# Minibinder variants against the molybdopterin synthase sulfur carrier subunit

Target, the molybdopterin synthase sulfur carrier subunit: MDVLYFAWVRERVGRPKDKLETDAETVRDLVNELREKEERYAAAFADLDALRVAVDQELTDFDAPLKNAREVAFFPPMTGG

Starting binder, a 68-residue helical minibinder: MSAKEFKRLLKEFIRFGKKLIARLRAKGGEDALFSADYVERMVKKKPTPKNYNAVMELLKWFEDTYLN

Backbone model:
């Protein structure tokens, strides 16, 4: 599974992408796993209400299942709509 | 939304997405090229009637963030 980071999320994490193996069942479970990796991940994911997520290019919520997901992308808030 | 309205909106999505990919690739640099590849996957997957607005919002976000 690929995990992608955009804009200030990418800057806080310190890389554009991670390739990882995970048993996470939902996006929220994946976030909890990522937050435990390093302090900068915990900082990037400190406030999930401030983040948006896409699973396989479909914007969704943090309760979305990850079964068979190939990539997950995290974005800052989108205020242009 | 109706099937007729969605078909029209889908054509607009693809047109906007392909133009956005070309603009990001012309700008160049790691961030724009990385984003262009992501937008290309979005265009190939295409939105559904249910998620059209959310996917179009994400396309506009890429334009605003990396080109404006």
């Amino acid at each position: 599974m690929d995990v992608l980071y955009f804009a200030w999320v990418r800057e806080r994490v310190g890389r554009p992408k991670d390739k990882l193996e995970t048993d996470a069942e939902t996006v929220r479970d994946l976030v909890n796993e990522l937050r435990e990796k390093e302090e900068r991940y915990a900082a990037a994911f400190a406030d999930l209400d401030a983040l948006r997520v896409a699973v396989d290019q479909e914007l969704t919520d943090f309760d979305a299942p990850l079964k068979n997901a190939r990539e997950v992308a995290f974005f800052p808030p989108m205020t242009g709509g | 939304m109706s099937a007729k309205e969605f078909k029209r909106l889908l054509k607009e999505f693809i047109r906007f997405g392909k133009k956005l990919i070309a603009r990001l690739r012309a700008k160049g640099g790691e961030d724009a090229l990385f984003s262009a590849d992501y937008v290309e996957r979005m265009v190939k997957k295409k939105p559904t009637p249910k998620n059209y607005n959310a996917v179009m919002e994400l396309l506009k976000w890429f334009e605003d963030t990396y080109l404006n």

The site on the target was a hydrophobic strand surface formed by Leu4, Phe6, Ala73 and Phe75, extended by the loop residues Ala7, Pro16, Leu59, Pro76 and Met78. Around it lay the target's polar residues Arg10, Glu11, Lys17, Arg52, Asp56, Gln57, Glu58 and Glu71. The binder faced this surface with helices 2 and 3.

All structures and outcomes here came from prediction and scoring by computer, and none was confirmed by experiment. Each step edited the running best, initially the starting binder, and was compared with it.

Step 1. Y38S/E57F changed one residue on each contacting helix. Binder Tyr38, on helix 2, had lain across target Leu4, Phe6, Gln57, Glu71, Ala73 and Phe75, while binder Glu57, on helix 3, had formed a salt bridge with target Arg52 and touched Met78. The pair was predicted to impair binding and was dropped. Ser38 reached only target Phe6, and Phe57 rested on target Leu59 and Met78. Losing the broad ring contact was a likely cost, although the missing salt bridge could also have contributed.

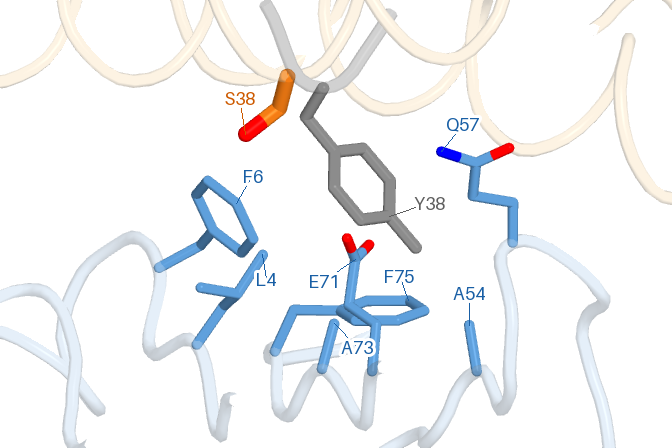
Y38S, with the old side chain in gray, the new one in orange, and target residues including Leu4, Phe6 and Phe75 in blue. Throughout, dashed lines are the polar contacts of just the one model drawn; a bond that most other predictions lack is treated as absent in the text.

Step 2. L58Y put an aromatic ring on helix 3, where leucine had nestled against target Leu59, Phe75 and Met78. Predicted affinity was lower, so leucine stayed. Tyr58 kept target Leu59 and Phe75 but lost Met78, suggesting that a long, flat side chain fitted this hydrophobic patch less well than a compact aliphatic one.

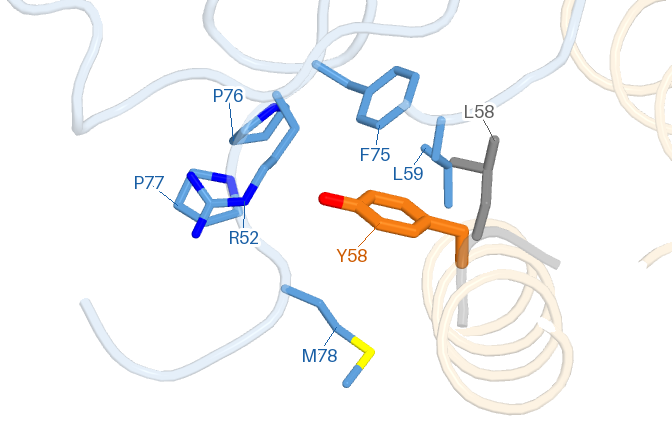
L58Y beside target Leu59, Phe75 and Met78.

Step 3. E30Q/F34Y altered two helix 2 residues: Glu30, which had grazed target Arg10, and Phe34, which had covered target Leu4, Phe6, Pro16 and Lys17. The variant was inferior by the score and was set aside. Gln30 remained marginal. Tyr34 touched target Phe6 and Pro16 and hydrogen-bonded to the Pro16 backbone, but gave up Leu4 and Lys17. The new bond apparently did not repay the lost packing, the lost charge near target Arg10, or both.

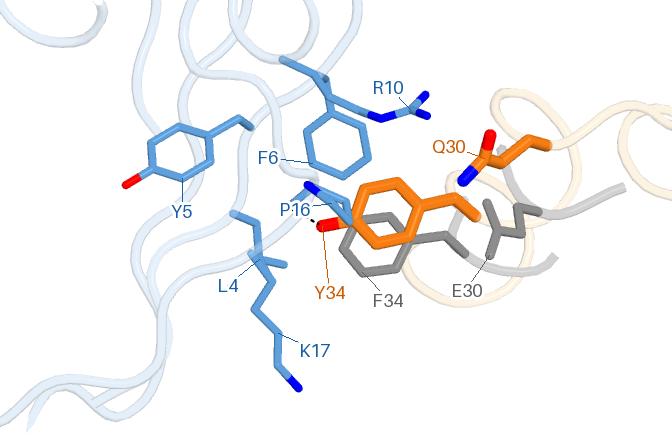
E30Q/F34Y with target Leu4, Phe6, Arg10, Pro16 and Lys17.

Step 4. K45D/F62Y reversed the charge of binder Lys45, at the fringe of target Asp56 and Gln57, and added a hydroxyl to binder Phe62, which had met target Phe6 and Phe75. The combination was predicted to be severely damaging and was discarded. The binder could not be placed reliably, leaving no new contacts to interpret. Repulsion from target Asp56 and burial of a polar group among aromatic rings were both possible causes.

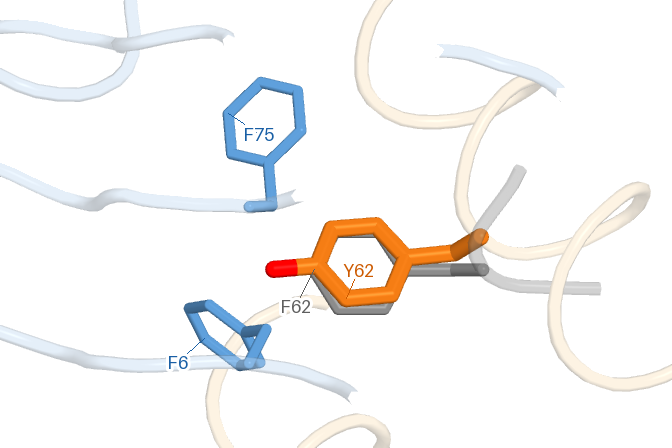
F62Y with target Phe6 and Phe75.

Step 5. Y38I exchanged the tyrosine spanning the target's strands for a shorter, branched hydrophobic residue. Predicted affinity fell, and Tyr38 was retained. Ile38 touched only target Phe6. As in step 1, binder Phe34 lost target Leu4 and Lys17, and binder Arg41 lost target Gln57. Helix 3 gained some contacts, but hydrophobicity at position 38 seemed insufficient without the ring's reach.

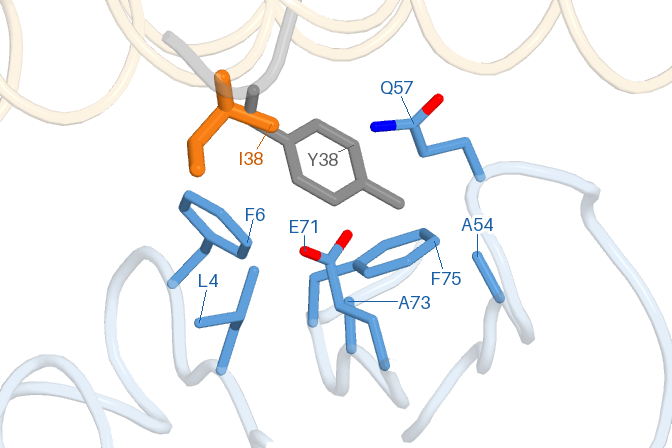
Y38I among target Leu4, Phe6, Gln57 and Phe75.

Step 6. R41M removed the charge from a helix 2 arginine that had leaned on target Gln57 and formed a salt bridge with target Glu71. The edit was predicted to impair binding and was not kept. Met41 still met target Gln57, and no other contacts changed. The salt bridge was therefore probably what made arginine preferable.

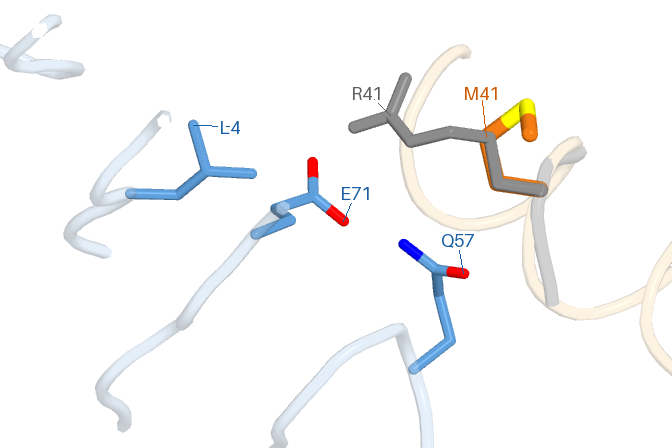
R41M near target Leu4, Gln57 and Glu71.

Step 7. Y38W enlarged the binder ring that had covered the middle of the site, including target Phe6, Ala73 and Phe75. By the score it was inferior, and the running best stood. Trp38 kept all of tyrosine's partners, now hydrogen-bonding to target Glu71, and added target Ala54. Binder Glu57 lost its contact with target Met78, but the contacts offered no clear explanation for the result.

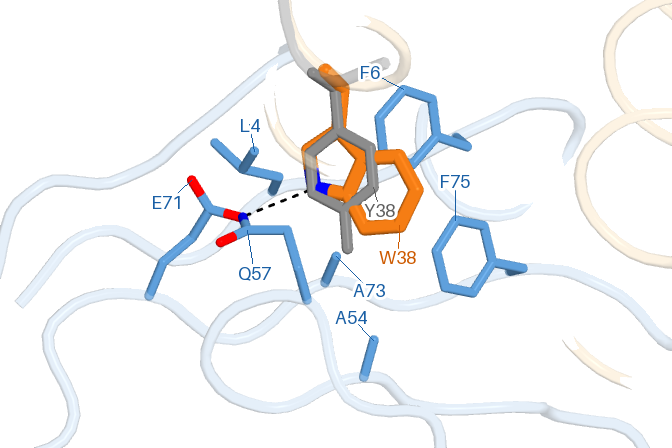
Y38W with target Phe6, Ala54, Glu71 and Phe75.

Step 8. F34W/N51K enlarged the ring lying on target Leu4, Phe6, Pro16 and Lys17, and replaced a binder loop asparagine that had brushed target Glu58. Predicted affinity was lower, and neither edit was kept. Trp34 held the same partners, while Lys51 only skimmed target Glu58 and Leu59. Elsewhere, binder Tyr38 and Phe62 lost target Phe75, and binder Leu58 lost target Met78. The bulkier ring may have shifted the binder, though its effect was not separated from the lysine's.

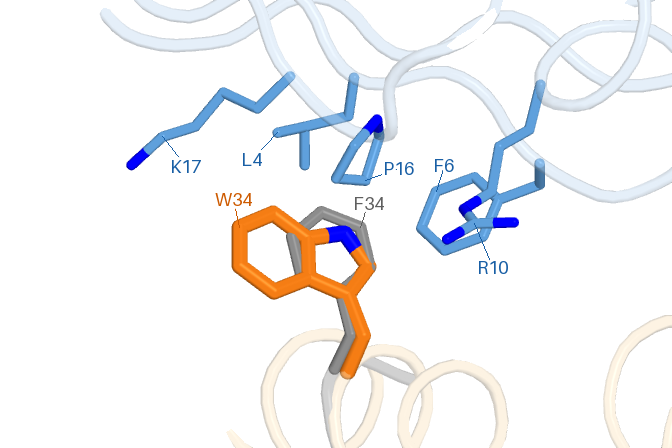
F34W against target Leu4, Phe6, Pro16 and Lys17.

Step 9. F34I/F62R replaced two binder phenylalanines that had shared target Phe6, the first also reaching Leu4, Pro16 and Lys17 and the second Phe75. The pair was predicted to be damaging and was dropped. Ile34 kept only target Phe6 and Pro16, and Arg62 only Phe6. Binder Tyr66 also lost its hydrogen bond to the backbone of target Ala7. Thinner packing and a charge beside the hydrophobic patch were both plausible costs.

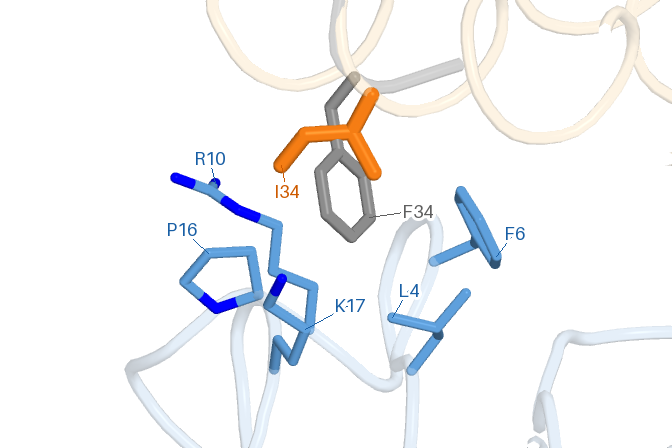
F34I with target Leu4, Phe6, Pro16 and Lys17.

Step 10. Y38E/F62V substituted an acid and a small branched residue for two binder rings that had both contacted target Phe6 and Phe75. Predicted affinity was far lower, and the variant was rejected. No dependable bound arrangement emerged. Removing both rings probably stripped much of the hydrophobic contact, and Glu38 may also have been repelled by target Glu71.

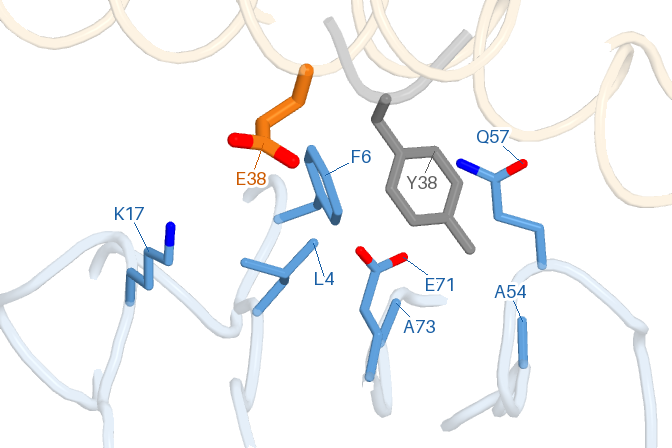
Y38E with target Leu4, Phe6, Lys17 and Glu71.

Step 11. Y38T/R41L changed the binder's central tyrosine and the arginine a turn away, both of which had engaged target Gln57 and Glu71. The edits were predicted to impair binding greatly and were not carried forward. Thr38 reached only target Phe6, and Leu41 scarcely met target Gln57 and could form no salt bridge. The losses seen separately at these positions in steps 5 and 6 probably compounded here.

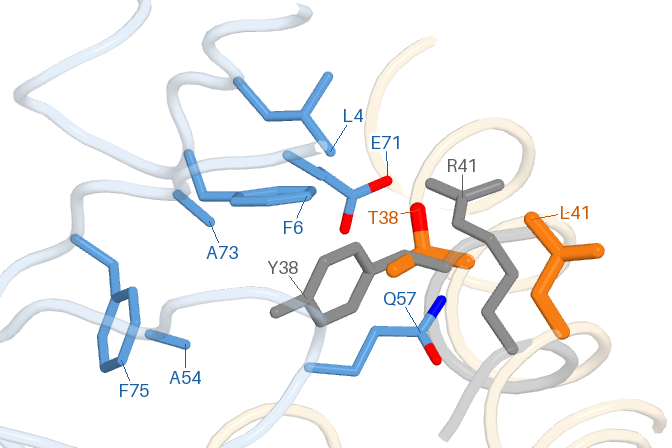
Y38T/R41L facing target Phe6, Gln57, Glu71 and Phe75.

Step 12. D31E/M42L made two conservative changes on helix 2, where Asp31 had formed a salt bridge with target Arg10 and Met42 had rested on target Gln57. The pair was predicted to improve binding and became the running best. Glu31 kept the salt bridge and also packed against target Arg10, while Leu42 still met target Gln57. Binder Glu57 lost its contact with target Met78. Glutamate's extra methylene may have allowed a closer fit to the arginine, but neither edit was tested alone.

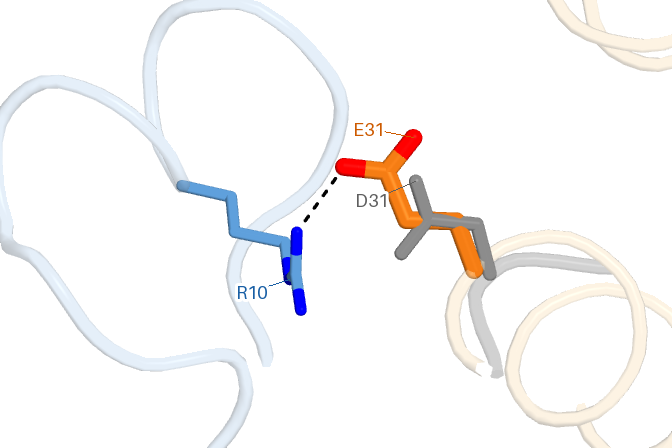
D31E beside target Arg10.

Step 13. L58V/F62L shrank two helix 3 residues: Leu58, which had touched target Leu59, Phe75 and Met78, and Phe62, which had touched target Phe6 and Phe75. The pair was predicted to be tolerated, with essentially no change, so the running best stayed. Val58 kept leucine's partners, whereas Leu62 held only target Phe6. Gains elsewhere, including binder Tyr66 against target Phe6 and a salt bridge from binder Glu57 to target Arg52, may have offset that loss.

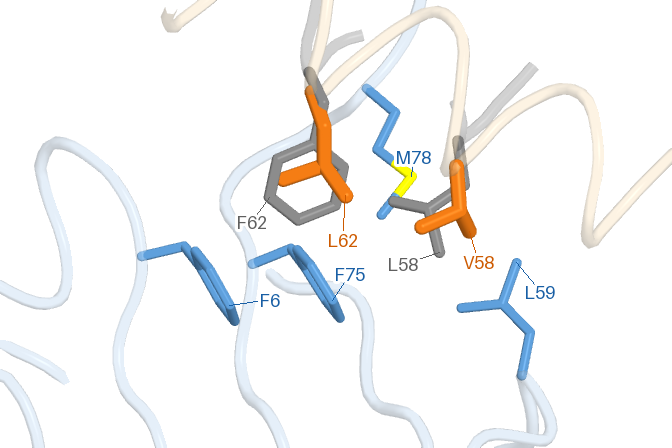
L58V/F62L with target Phe6, Leu59, Phe75 and Met78.

Step 14. L42M/E57M returned methionine to the position resting on target Gln57 and replaced binder Glu57, which in the running best had only grazed target Thr79. Predicted affinity was higher, and both edits were carried forward. Met42 contacted target Gln57 as leucine had, and Met57 made only glancing contact with target Arg52, Leu59 and Met78. A flexible, uncharged side chain may have suited this partly hydrophobic edge, but the contacts did not establish the cause or which edit mattered.

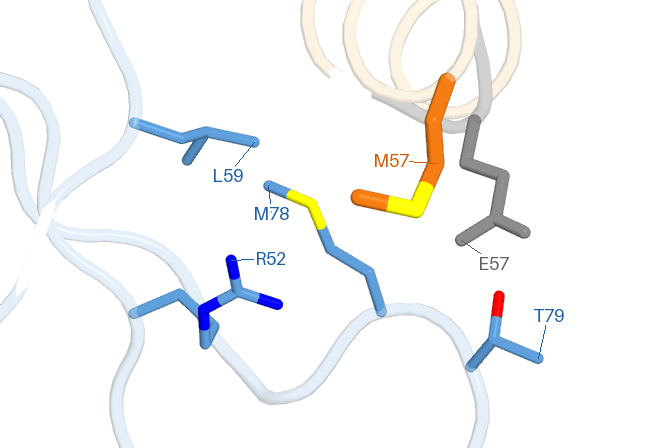
E57M near target Arg52, Leu59, Met78 and Thr79.

Step 15. K19N changed a lysine on binder helix 1 that had no persistent contact with the target. Predicted affinity was about the same, and the edit was not adopted. Asn19 likewise stayed clear of the target, consistent with a position that contributed little to the interface.

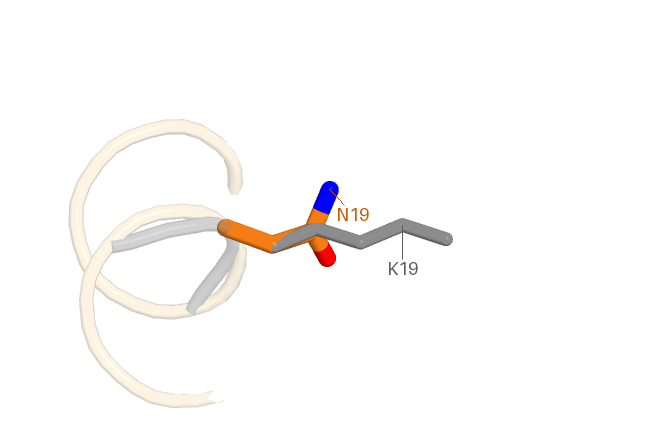
K19N, with no target residue near enough to be drawn.

Step 16. W61Q placed a polar side chain on helix 3, where tryptophan had spread over target Phe6, Ala7, Phe75, Pro76 and Met78. The variant was far inferior by the score and was discarded. Gln61 touched target Met78 and hydrogen-bonded to the Pro76 backbone. Binder Tyr38 and Phe62 lost target Phe75, and binder Leu58 lost target Met78. The indole appeared both to cover a wide surface and to keep its neighbours seated, which a hydrogen bond did not replace.

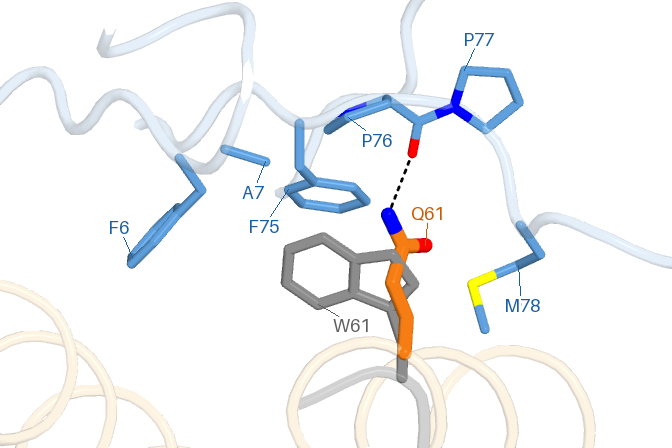
W61Q among target Phe6, Ala7, Phe75, Pro76 and Met78.

Step 17. E31W/R41N replaced two charged residues on helix 2. Glu31 had paired with target Arg10 while lying near the like-charged Glu11, and Arg41 had paired with target Glu71 and touched Gln57. The edits were predicted to be highly damaging and were dropped. The modelled complex was too uncertain to show new contacts. Losing both salt bridges was a likely cause, perhaps aggravated by tryptophan's bulk.

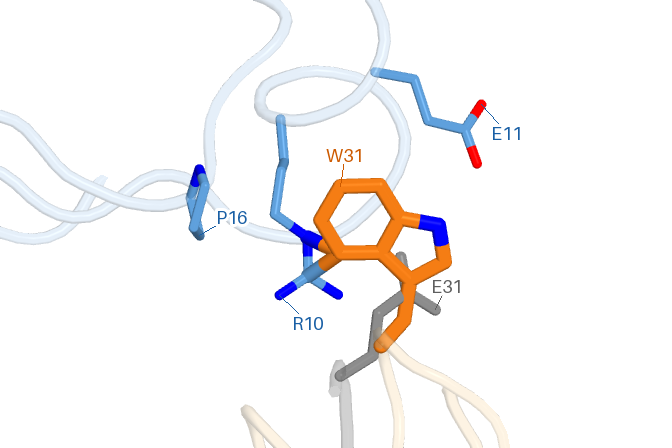
E31W with target Arg10, Glu11 and Pro16.

Step 18. Y38R introduced a positive charge where the tyrosine had covered the target's hydrophobic strand residues and reached Gln57 and Glu71. Predicted affinity was much lower, so tyrosine remained. Arg38 formed a salt bridge with target Glu71 and kept Leu4 and Phe6, but lost Gln57, Ala73 and Phe75. Binder Phe34 and Arg41 also lost packing. An additional charge pair seemed a poor exchange for a ring over this largely nonpolar surface.

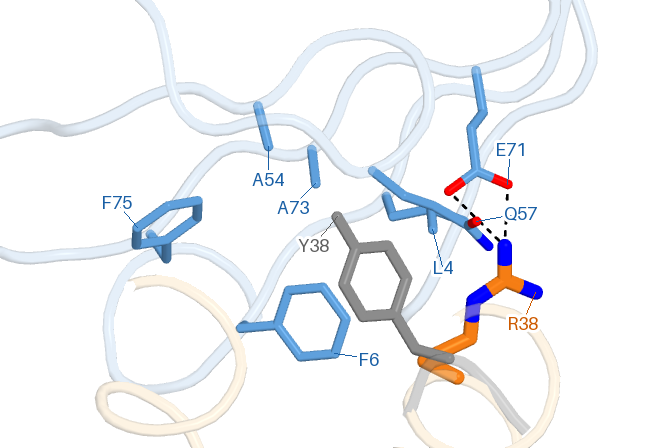
Y38R with target Leu4, Phe6, Glu71, Ala73 and Phe75.

Step 19. V55S put a small polar residue on helix 3 in place of a valine that had made no consistent target contact. The edit was predicted to be advantageous and entered the running best. Ser55 did not engage the target either, but binder Lys45 now met target Asp56, and binder Ala54 met target Leu59. A small adjustment in how the helices sat may have been responsible, since no direct contact explained the gain.

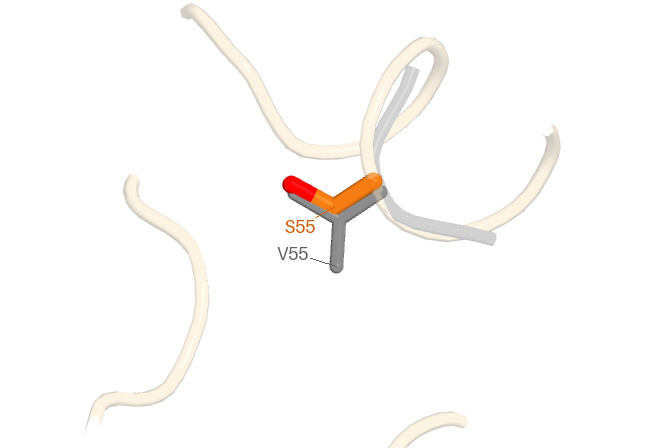
V55S, with no target residue within drawing range.

The best design overall was the one from step 19, which differed from the start by D31E/V55S/E57M. It was far superior to the start by the score, and its interface was predicted with confidence.

Final binder: MSAKEFKRLLKEFIRFGKKLIARLRAKGGEEALFSADYVERMVKKKPTPKNYNASMMLLKWFEDTYLN

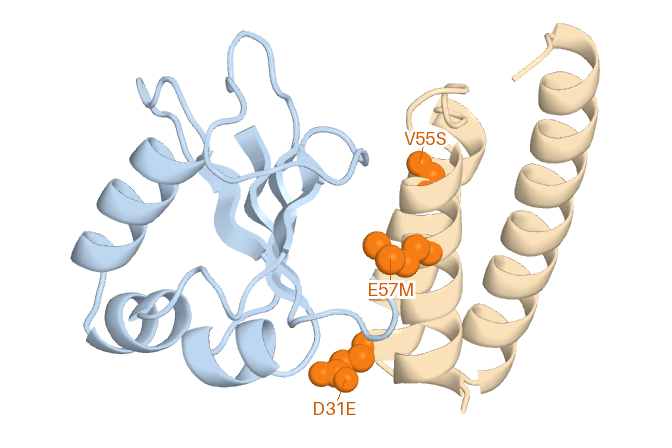
The whole final complex, with the target in pale blue, the binder in pale orange and the side chains that differ from the start as orange spheres.

Against this target, the predictions favored an aromatic core over target Phe6 and Phe75. Binder Tyr38 and Trp61 had the clearest support: isoleucine, tryptophan and arginine each scored below tyrosine at 38, and glutamine at 61 was very costly. Phenylalanine appeared to suit binder position 34, although it was only changed alongside other edits. Binder positions 58 and 62 did best with hydrophobic side chains, aliphatic at 58, and accepted the smaller valine and leucine together.

At the rim, the predictions favored complementary charges, with binder Arg41 facing target Glu71 and an acid at binder position 31 facing target Arg10. In the final model, binder Glu30 joined Glu31 at that arginine, and binder Tyr66 hydrogen-bonded to the backbone of target Ala7. Serine was preferred to valine at binder position 55, apparently indirectly, and the best design carried methionine at 42 and 57. The changes to avoid, by these predictions, were shrinking the rings at 38 and 61, putting charge into the hydrophobic core, removing the salt bridges from helix 2, and trading broad packing for an isolated polar contact.